Tuning an antibody Fv against a bacterial DUF5678 protein

The target is a bacterial DUF5678 domain-containing protein: MFLGTFAMSNQIEKIKEIKRKYEKDWLAIDNVVAVGVGRTSDGSIGLIVSVKENAGKIRKQIPSKINGIVIEVQETGEIKAL

The starting design is an antibody Fv: VH: EVQLVESGGGLVQPGGSLRLSCAASGFTSSDSDFHWVRQAPGKGLEWVASIDPKDGETYYADSVKGRFTISADTSKNTAYLQMNSLRAEDTAVYYCARQADDDDDVDDNTMAYWGQGTLVTVSS VL: DIQMTQSPSSLSASVGDRVTITCRASQSIIMYLAWYQQKPGKAPKLLIYSIDYLLSGVPSRFSGSRSGTDFTLTISSLQPEDFATYYCQQLYGESYSVTFGQGTKVEIK

Here is the predicted structure of the unmutated complex.
């Protein structure tokens, strides 16, 4: 399906596929601490790549969109015990 | 109706200079990177330079560092390639390419849009 | 620097043949691989992005895959319009290095 039209289940499957393919590669980048499904800044459901620091540099290493799914790098700083 | 139009190619002597332009139209955003990719006659594609218009960062292939300068004017949605100290091996068709726009579902690290190319010939 | 070694440099094939083209990366971390088709006198055209996602309008006979640092473009049943030169391209964001493979010319047998 190449047309960019989404049903809810189609978008979820795209997110799962992208995460499965790339999560290991992204976690190998220094300062990347997590990859998860979440709501991005534009309100869509996508992938959040959580980083300790250097988010600007890491954003250049990770595409901002794959197959219509937004990938957003977010700087979390030091994660406190919750 | 996304369009990239290169201009400024021509015949120049070794040691000379040329300035190429790439005018972009039909894009919904001025944020997409511009790329210059060249192809010598009968040869493959060679990346030359890129600019990120968001922060002005520029990147160059080793073969052109110090001789070529890429720049962008975001108000005109146009990129430029200033080529100095030209050599015979710089002879090529120079393509402007641009990554996907915000509305596209294509990976924004790919060269989704290409111009027609402009020929640069460096010959004595 | 990441080098992309593309093979073969050319191949001859008949309509209906299965064609495979390989790009090998010099390092084990290549995340952003694309495939382009170029016909004589034309600009390159994006076919596949992010290893195996087909651009809208690209026929389903085209596919991409990865095994370690080897990336493959496959045309399952070659058609007359597929005779062209194919390039892989990677962008490695840490050093911002853009590299094309040397190209594979697919010719009529």
């Amino acid at each position: 399906m190449f047309l960019g039209t989404f049903a809810m289940s189609n978008q979820i499957e795209k997110i799962k596929e992208i995460k499965r393919k790339y999560e290991k590669d992204w976690l190998a980048i220094d300062n990347v601490v997590a990859v998860g499904v979440g709501r991005t800044s534009d309100g869509s459901i996508g992938l959040i790549v959580s980083v300790k620091e250097n988010a600007g540099k890491i954003r250049k290493q990770i595409p901002s969109k794959i197959n219509g799914i937004v990938i957003e790098v977010q700087e979390t700083g030091e994660i406190k015990a919750l | 109706e996304v369009q990239l139009v290169e201009s400024g190619g021509g015949l120049v002597q070794p040691g000379g200079s040329l300035r190429l332009s790439c005018a972009a139209s039909g894009f919904t955003s001025s944020d997409s990177d511009f790329h210059w990719v060249r192809q010598a006659p009968g040869k493959g594609l060679e990346w030359v330079a890129s600019i990120d218009p968001k922060d002005g960062e520029t990147y160059y292939a080793d073969s052109v560092k110090g001789r070529f300068t890429i720049s962008a004017d975001t108000s005109k949605n146009t990129a430029y390639l200033q080529m100095n100290s030209l050599r015979a091996e710089d002879t090529a068709v120079y393509y402007c390419a641009r990554q996907a726009d915000d509305d596209d579902d294509v990976d924004d690290n790919t060269m989704a849009y290409w111009g027609q190319g402009t020929l640069v010939t460096v010959s004595s | 620097d990441i080098q992309m070694t593309q093979s073969p440099s050319s191949l001859s094939a008949s309509v209906g043949d299965r064609v495979t083209i390989t790009c090998r990366a010099s390092q084990s971390i290549i995340m952003y691989l694309a495939w382009y088709q170029q016909k004589p006198g034309k600009a390159p055209k994006l076919l596949i992005y992010s290893i195996d996602y087909l651009l809208s309008g690209v026929p389903s006979r085209f596919s991409g895959s990865r095994s370690g640092t080897d990336f493959t473009l496959t045309i399952s049943s070659l058609q007359p319009e597929d005779f062209a030169t194919y390039y892989c391209q990677q962008l490695y964001g840490e050093s911002y290095s853009v590299t094309f493979g040397q190209g594979t010319k697919v010719e009529i047998k």

Numbering runs sequentially along each chain. Binder residues are marked VH or VL, and unmarked residues belong to the target. Nothing here was measured: all structures and effects come from structure prediction.

VL sits against the target helix carrying K21, Y22, D25 and W26, and reaches across to Q61 and the loop after it. The acidic CDR-H3 follows that loop from P63 to N67, while VH D52, D55 and E57 form salt bridges with K60. Each variant is compared with its parent, the best design so far.

What does VH N109I do, in CDR-H3, where the asparagine rests against P63? It is predicted to be neutral. Isoleucine also lies against the proline, while VL Y32 loses its hydrogen bond to the I62 backbone. In this parent, either side chain seems to serve.

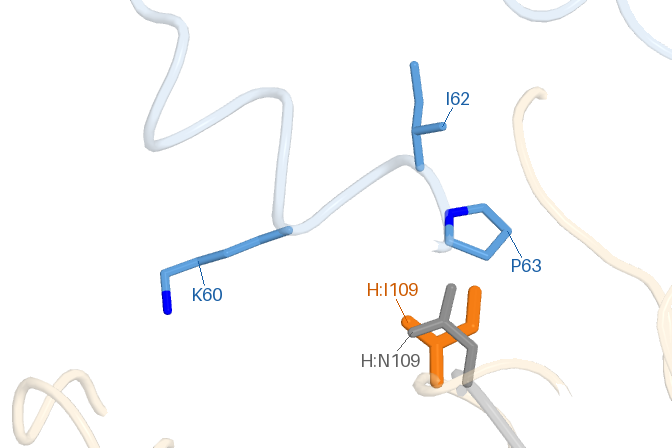
VH N109I near K60, I62 and P63, with the old side chain gray, the new one orange and target residues blue. Dashes in these pictures mark polar contacts in a single prediction; only those that persist from model to model count as bonds in the text.

How about VL S95T, at a CDR-L3 serine with no stable target contact? Predicted affinity holds steady. Threonine does not engage the target either, so its extra methyl probably has nothing to meet.

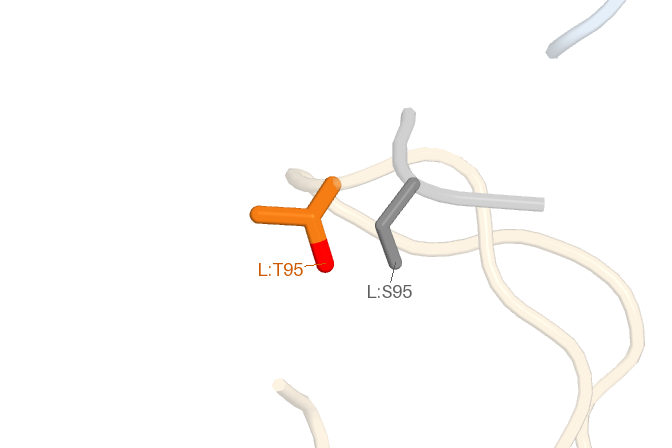
VL S95T, with no target residue close enough to draw.

Does VL L54T matter, given that this CDR-L2 leucine has no lasting contact with the target? The modelled interaction is about as strong as before. The smaller, more polar threonine likewise stays out of the interface.

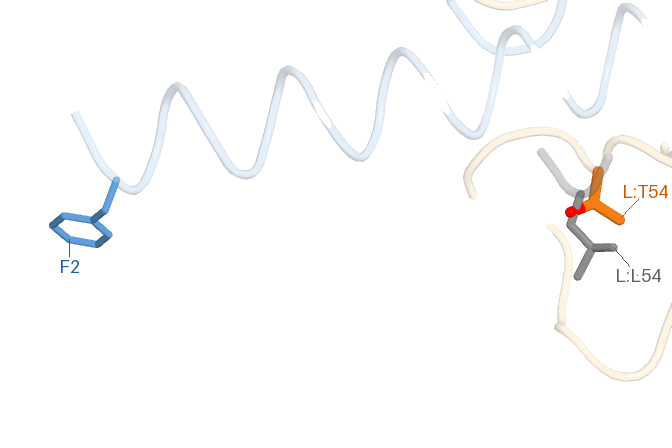
VL L54T, shown with target F2.

What follows from VL Y49F, which removes the hydroxyl from a framework tyrosine that just grazes N67? The mutation is predicted to be neutral. Phenylalanine still grazes N67. VL I29 gains contact with A28 and VL M31 with I29, but VL Y32 lets go of Q61 and VH D108 loses its hydrogen bond to the S64 backbone. These shifts may cancel out.

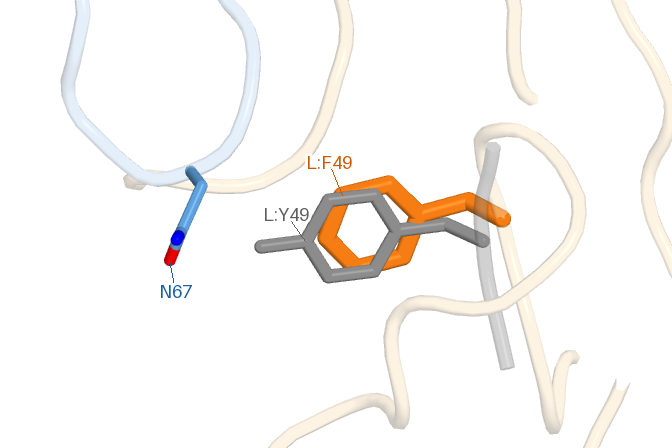
VL Y49F beside N67.

What happens with VH D52Y, replacing a CDR-H2 aspartate that pairs with K60? Predicted affinity barely moves. The tyrosine finds no stable contact, VH D55 also loses its salt bridge, and VL Y32 loses its bond to the Q61 backbone. However, VH E57 still pairs with K60 and VH Y59 now hydrogen-bonds to it, suggesting that this lysine has partners to spare.

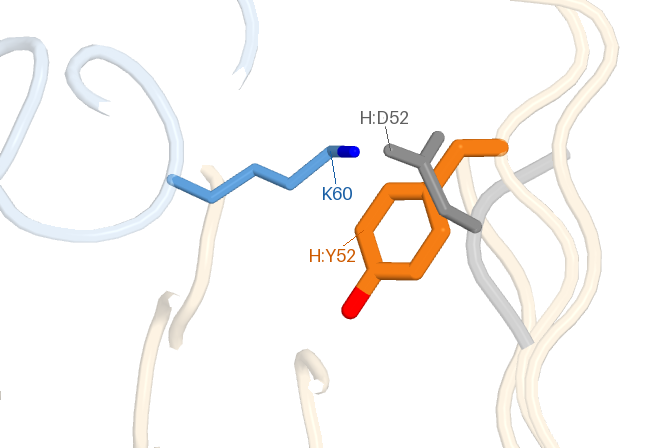
VH D52Y beside K60.

And VL Y32H, where the CDR-L1 tyrosine lies against Q61, I62 and P63 and hydrogen-bonds to the Q61 and I62 backbones? This variant is expected to bind about as well as its parent. Histidine keeps the packing and the bond to Q61, though not the bond to I62, and VL I30 gains contact with D25. A smaller polar ring apparently does much the same job.

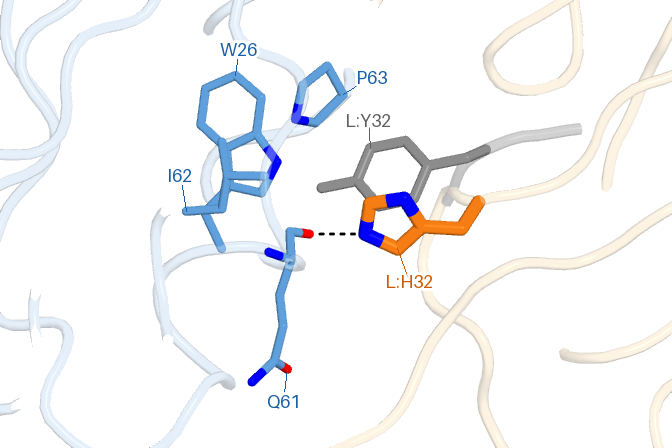
VL Y32H with W26, Q61, I62 and P63.

What comes of VL S50D, at a CDR-L2 serine with a backbone hydrogen bond to Y22? Predicted affinity falls. The complex cannot be placed reliably, so there are no new contacts to interpret. A carboxylate may be hard to accommodate so close to the helix, but that is conjecture.

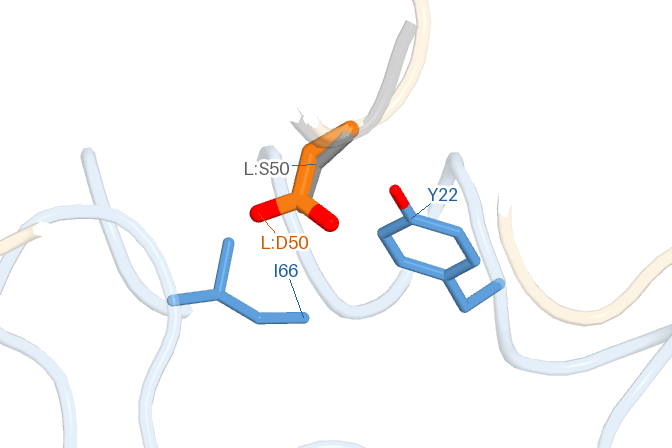
VL S50D near Y22 and I66.

How does VL M31G fare, removing a CDR-L1 side chain that lies against D25 and W26? The modelled interaction gets much stronger, and this variant becomes the parent. The glycine backbone hydrogen-bonds to Y22 and D25, VL I30 settles against both, and VL Y32 gains contact with Y22. VL Y32 gives up I62, and VL S50 its backbone bond to Y22. The methionine was probably holding the loop away from the helix, so a side chain can touch the target and still be in the way.

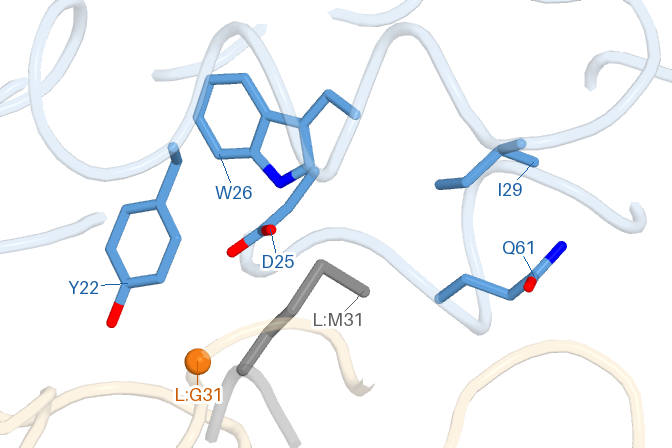
VL M31G among Y22, D25, W26, I29 and Q61.

What about VL Y96R, at a CDR-L3 tyrosine with no persistent target contact? It is predicted to be neutral. Arginine reaches K60 and hydrogen-bonds to its backbone, while VH D107 slips off P63. That loss, or the cost of bringing positive charges together, may offset the new bond.

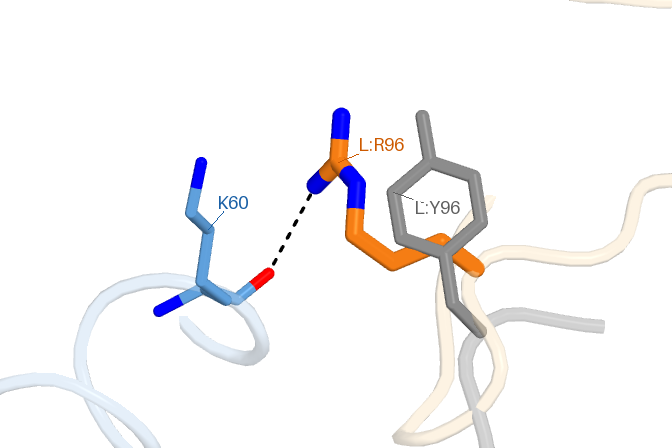
VL Y96R beside K60.

What is the effect of VL D52Y, where the CDR-L2 aspartate forms a salt bridge with K21 but also sits near the like-charged E17? It is predicted to diminish binding. Tyrosine lies against K21 and Y22, but the salt bridge is gone, as are the VL G31 backbone bonds and the contact of VL I30 with Y22. Despite some gains around Q61, I62 and S64, the ring seems a poor exchange for the charge, and may displace CDR-L1.

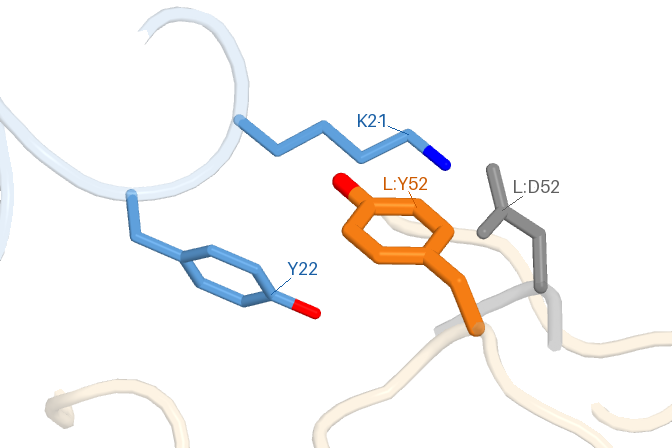
VL D52Y against K21 and Y22.

Next door, what does VL Y53P do to a position that touches E17, I66 and N67? Predicted affinity falls sharply. Proline makes no stable target contact, VL I30 and G31 lose their hold on Y22, and VH D108 leaves P63. Lacking an amide hydrogen and restricting the backbone, proline may distort CDR-L2 as well as leaving a gap.

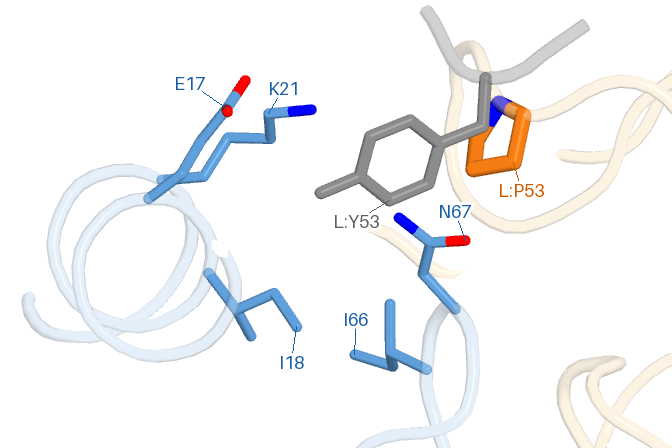
VL Y53P with E17, I18, K21, I66 and N67.

How does the interface respond to VH D108E, lengthening a CDR-H3 aspartate that touches P63 and hydrogen-bonds to the backbone and side chain of S64? The modelled interaction is essentially unchanged. Glutamate keeps only the bond to the serine side chain, which suggests that the other contacts are dispensable here.

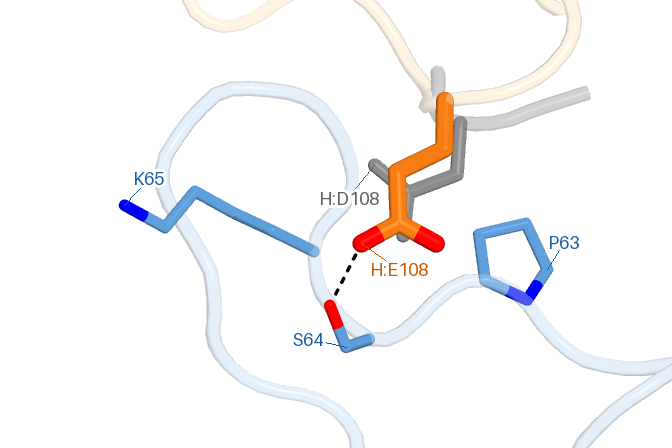
VH D108E along P63, S64 and K65.

What does VH N109I do in the current parent, which carries VL M31G and whose asparagine only brushes P63? Predicted affinity rises, and the mutation is carried forward. Isoleucine sits against the proline ring, a natural nonpolar match. VH V106 gains a backbone-to-backbone hydrogen bond with N67, VL Y49 also bonds to N67, and VH D108 closes on S64, although VH D107 leaves P63 and VL S50 loses packing with Y22. The same mutation was predicted to be neutral earlier, so its value appears to depend on the fit that VL G31 allows.

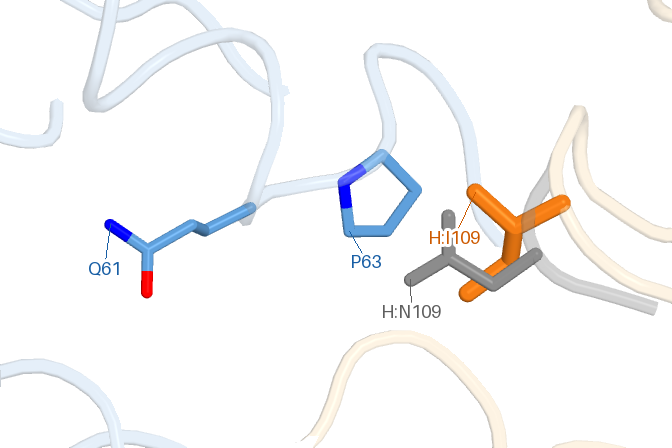
VH N109I near Q61 and P63.

Does VH Y59N make a difference, at a CDR-H2 tyrosine in glancing contact with K60? Predicted affinity stays level. The shorter asparagine has no stable target contact, so the ring probably contributed little.

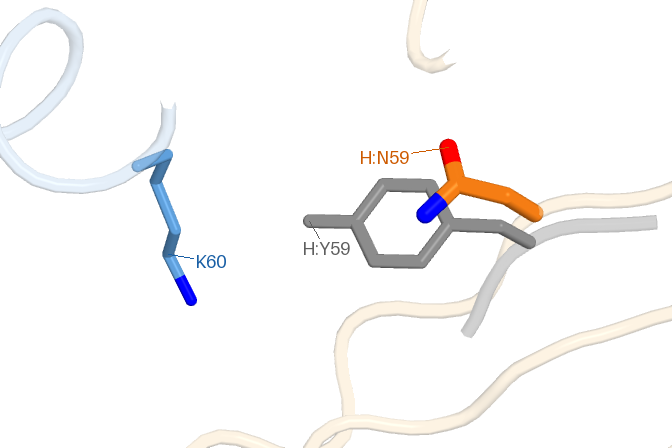
VH Y59N near K60.

What happens when VL D52W replaces the aspartate paired with K21? This variant is expected to be a much weaker binder. Tryptophan lies against K21 and Y22, but the salt bridge disappears, along with the VL S50 backbone bond to K21 and the bonds from VH V106 and VL Y49 to N67. As with tyrosine, the likely cause is lost charge, added bulk or both; these variants do not separate the two.

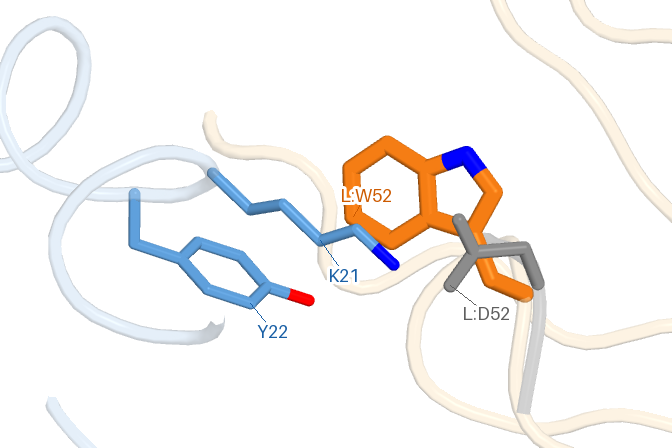
VL D52W against K21 and Y22.

On the other chain, how does VH D52E affect the aspartate that pairs with K60? It is predicted to be neutral. Glutamate keeps the salt bridge, presumably because a flexible lysine can adjust to the extra length.

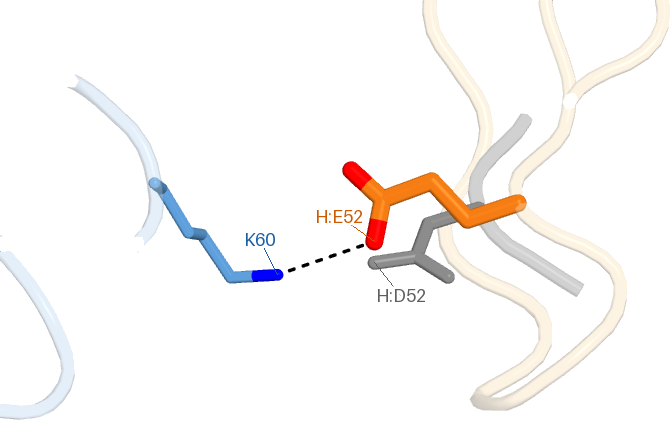
VH D52E beside K60.

What of VL Y53L, where the tyrosine now hydrogen-bonds to E17 and touches E17, I18, I66 and N67? The modelled interaction changes little. Leucine retains only the contact with N67. Since so much can be shed, the large predicted penalty for proline more likely reflects backbone shape, or losing N67 too, than the missing ring.

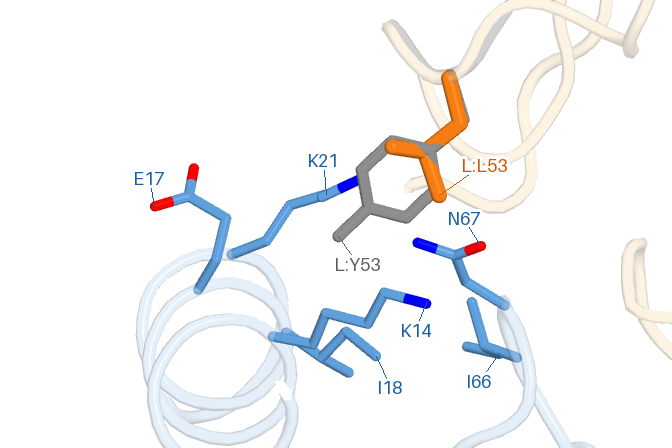
VL Y53L with K14, E17, I18, K21, I66 and N67.

What follows from VL Y32F, where the tyrosine now lies against Y22, Q61 and P63 and hydrogen-bonds to W26 and the Q61 backbone? It is predicted to be strongly deleterious. Phenylalanine touches W26, I62 and P63 but forms no hydrogen bonds. VL I30 gains Q61 and VL S50 a backbone bond to Y22, yet VL G31 loses its bond to Y22, VH V106 its bond to N67, and VH D107 its contact with I66. The hydroxyl probably anchors the ring between helix and loop. That fits the tolerance of polar histidine, although histidine was tried in an earlier parent.

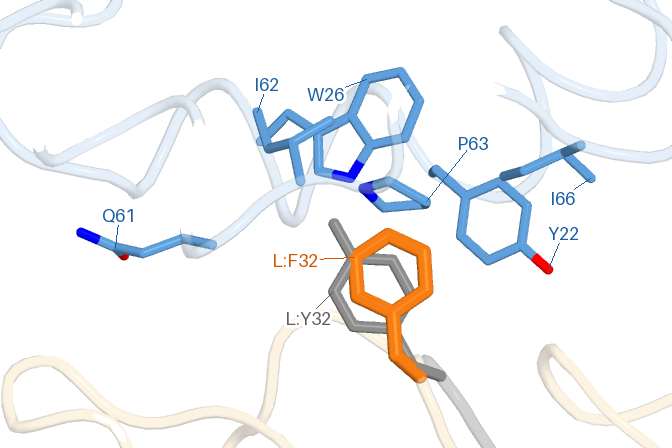
VL Y32F among Y22, W26, Q61, I62, P63 and I66.

The best design overall carries VL M31G + VH N109I and is expected to be a much stronger binder than the start, with a confidently modelled interface: VH: EVQLVESGGGLVQPGGSLRLSCAASGFTSSDSDFHWVRQAPGKGLEWVASIDPKDGETYYADSVKGRFTISADTSKNTAYLQMNSLRAEDTAVYYCARQADDDDDVDDITMAYWGQGTLVTVSS VL: DIQMTQSPSSLSASVGDRVTITCRASQSIIGYLAWYQQKPGKAPKLLIYSIDYLLSGVPSRFSGSRSGTDFTLTISSLQPEDFATYYCQQLYGESYSVTFGQGTKVEIK

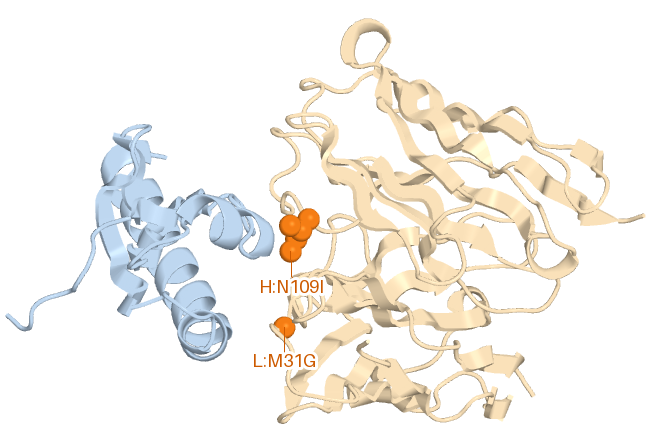
The final complex, with the target pale blue, the binder pale orange and side chains that differ from the start as orange spheres.

The predictions favor a binder that lies close along the K21 to W26 helix while holding the P63 to N67 loop. At the helix, they favor glycine at VL 31, whose backbone can bond to Y22 and D25, a hydrogen-bonding ring at VL 32, and aspartate at VL 52 facing K21. VL I30 and the salt bridge from VL R66 to D25 complete this patch, though neither was varied. At the loop, once VL G31 is present, they favor nonpolar isoleucine at VH 109 against P63, with an acid at VH 108 bonding to S64 and the CDR-H3 backbone pairing with K65 and N67.

The CDR-H2 acids around K60 leave room for change, and VL 53 accepts leucine as well as tyrosine. The predictions disfavor keeping the bulky methionine at VL 31, and argue against aspartate at VL 50, large aromatics at VL 52, proline at VL 53 and phenylalanine at VL 32.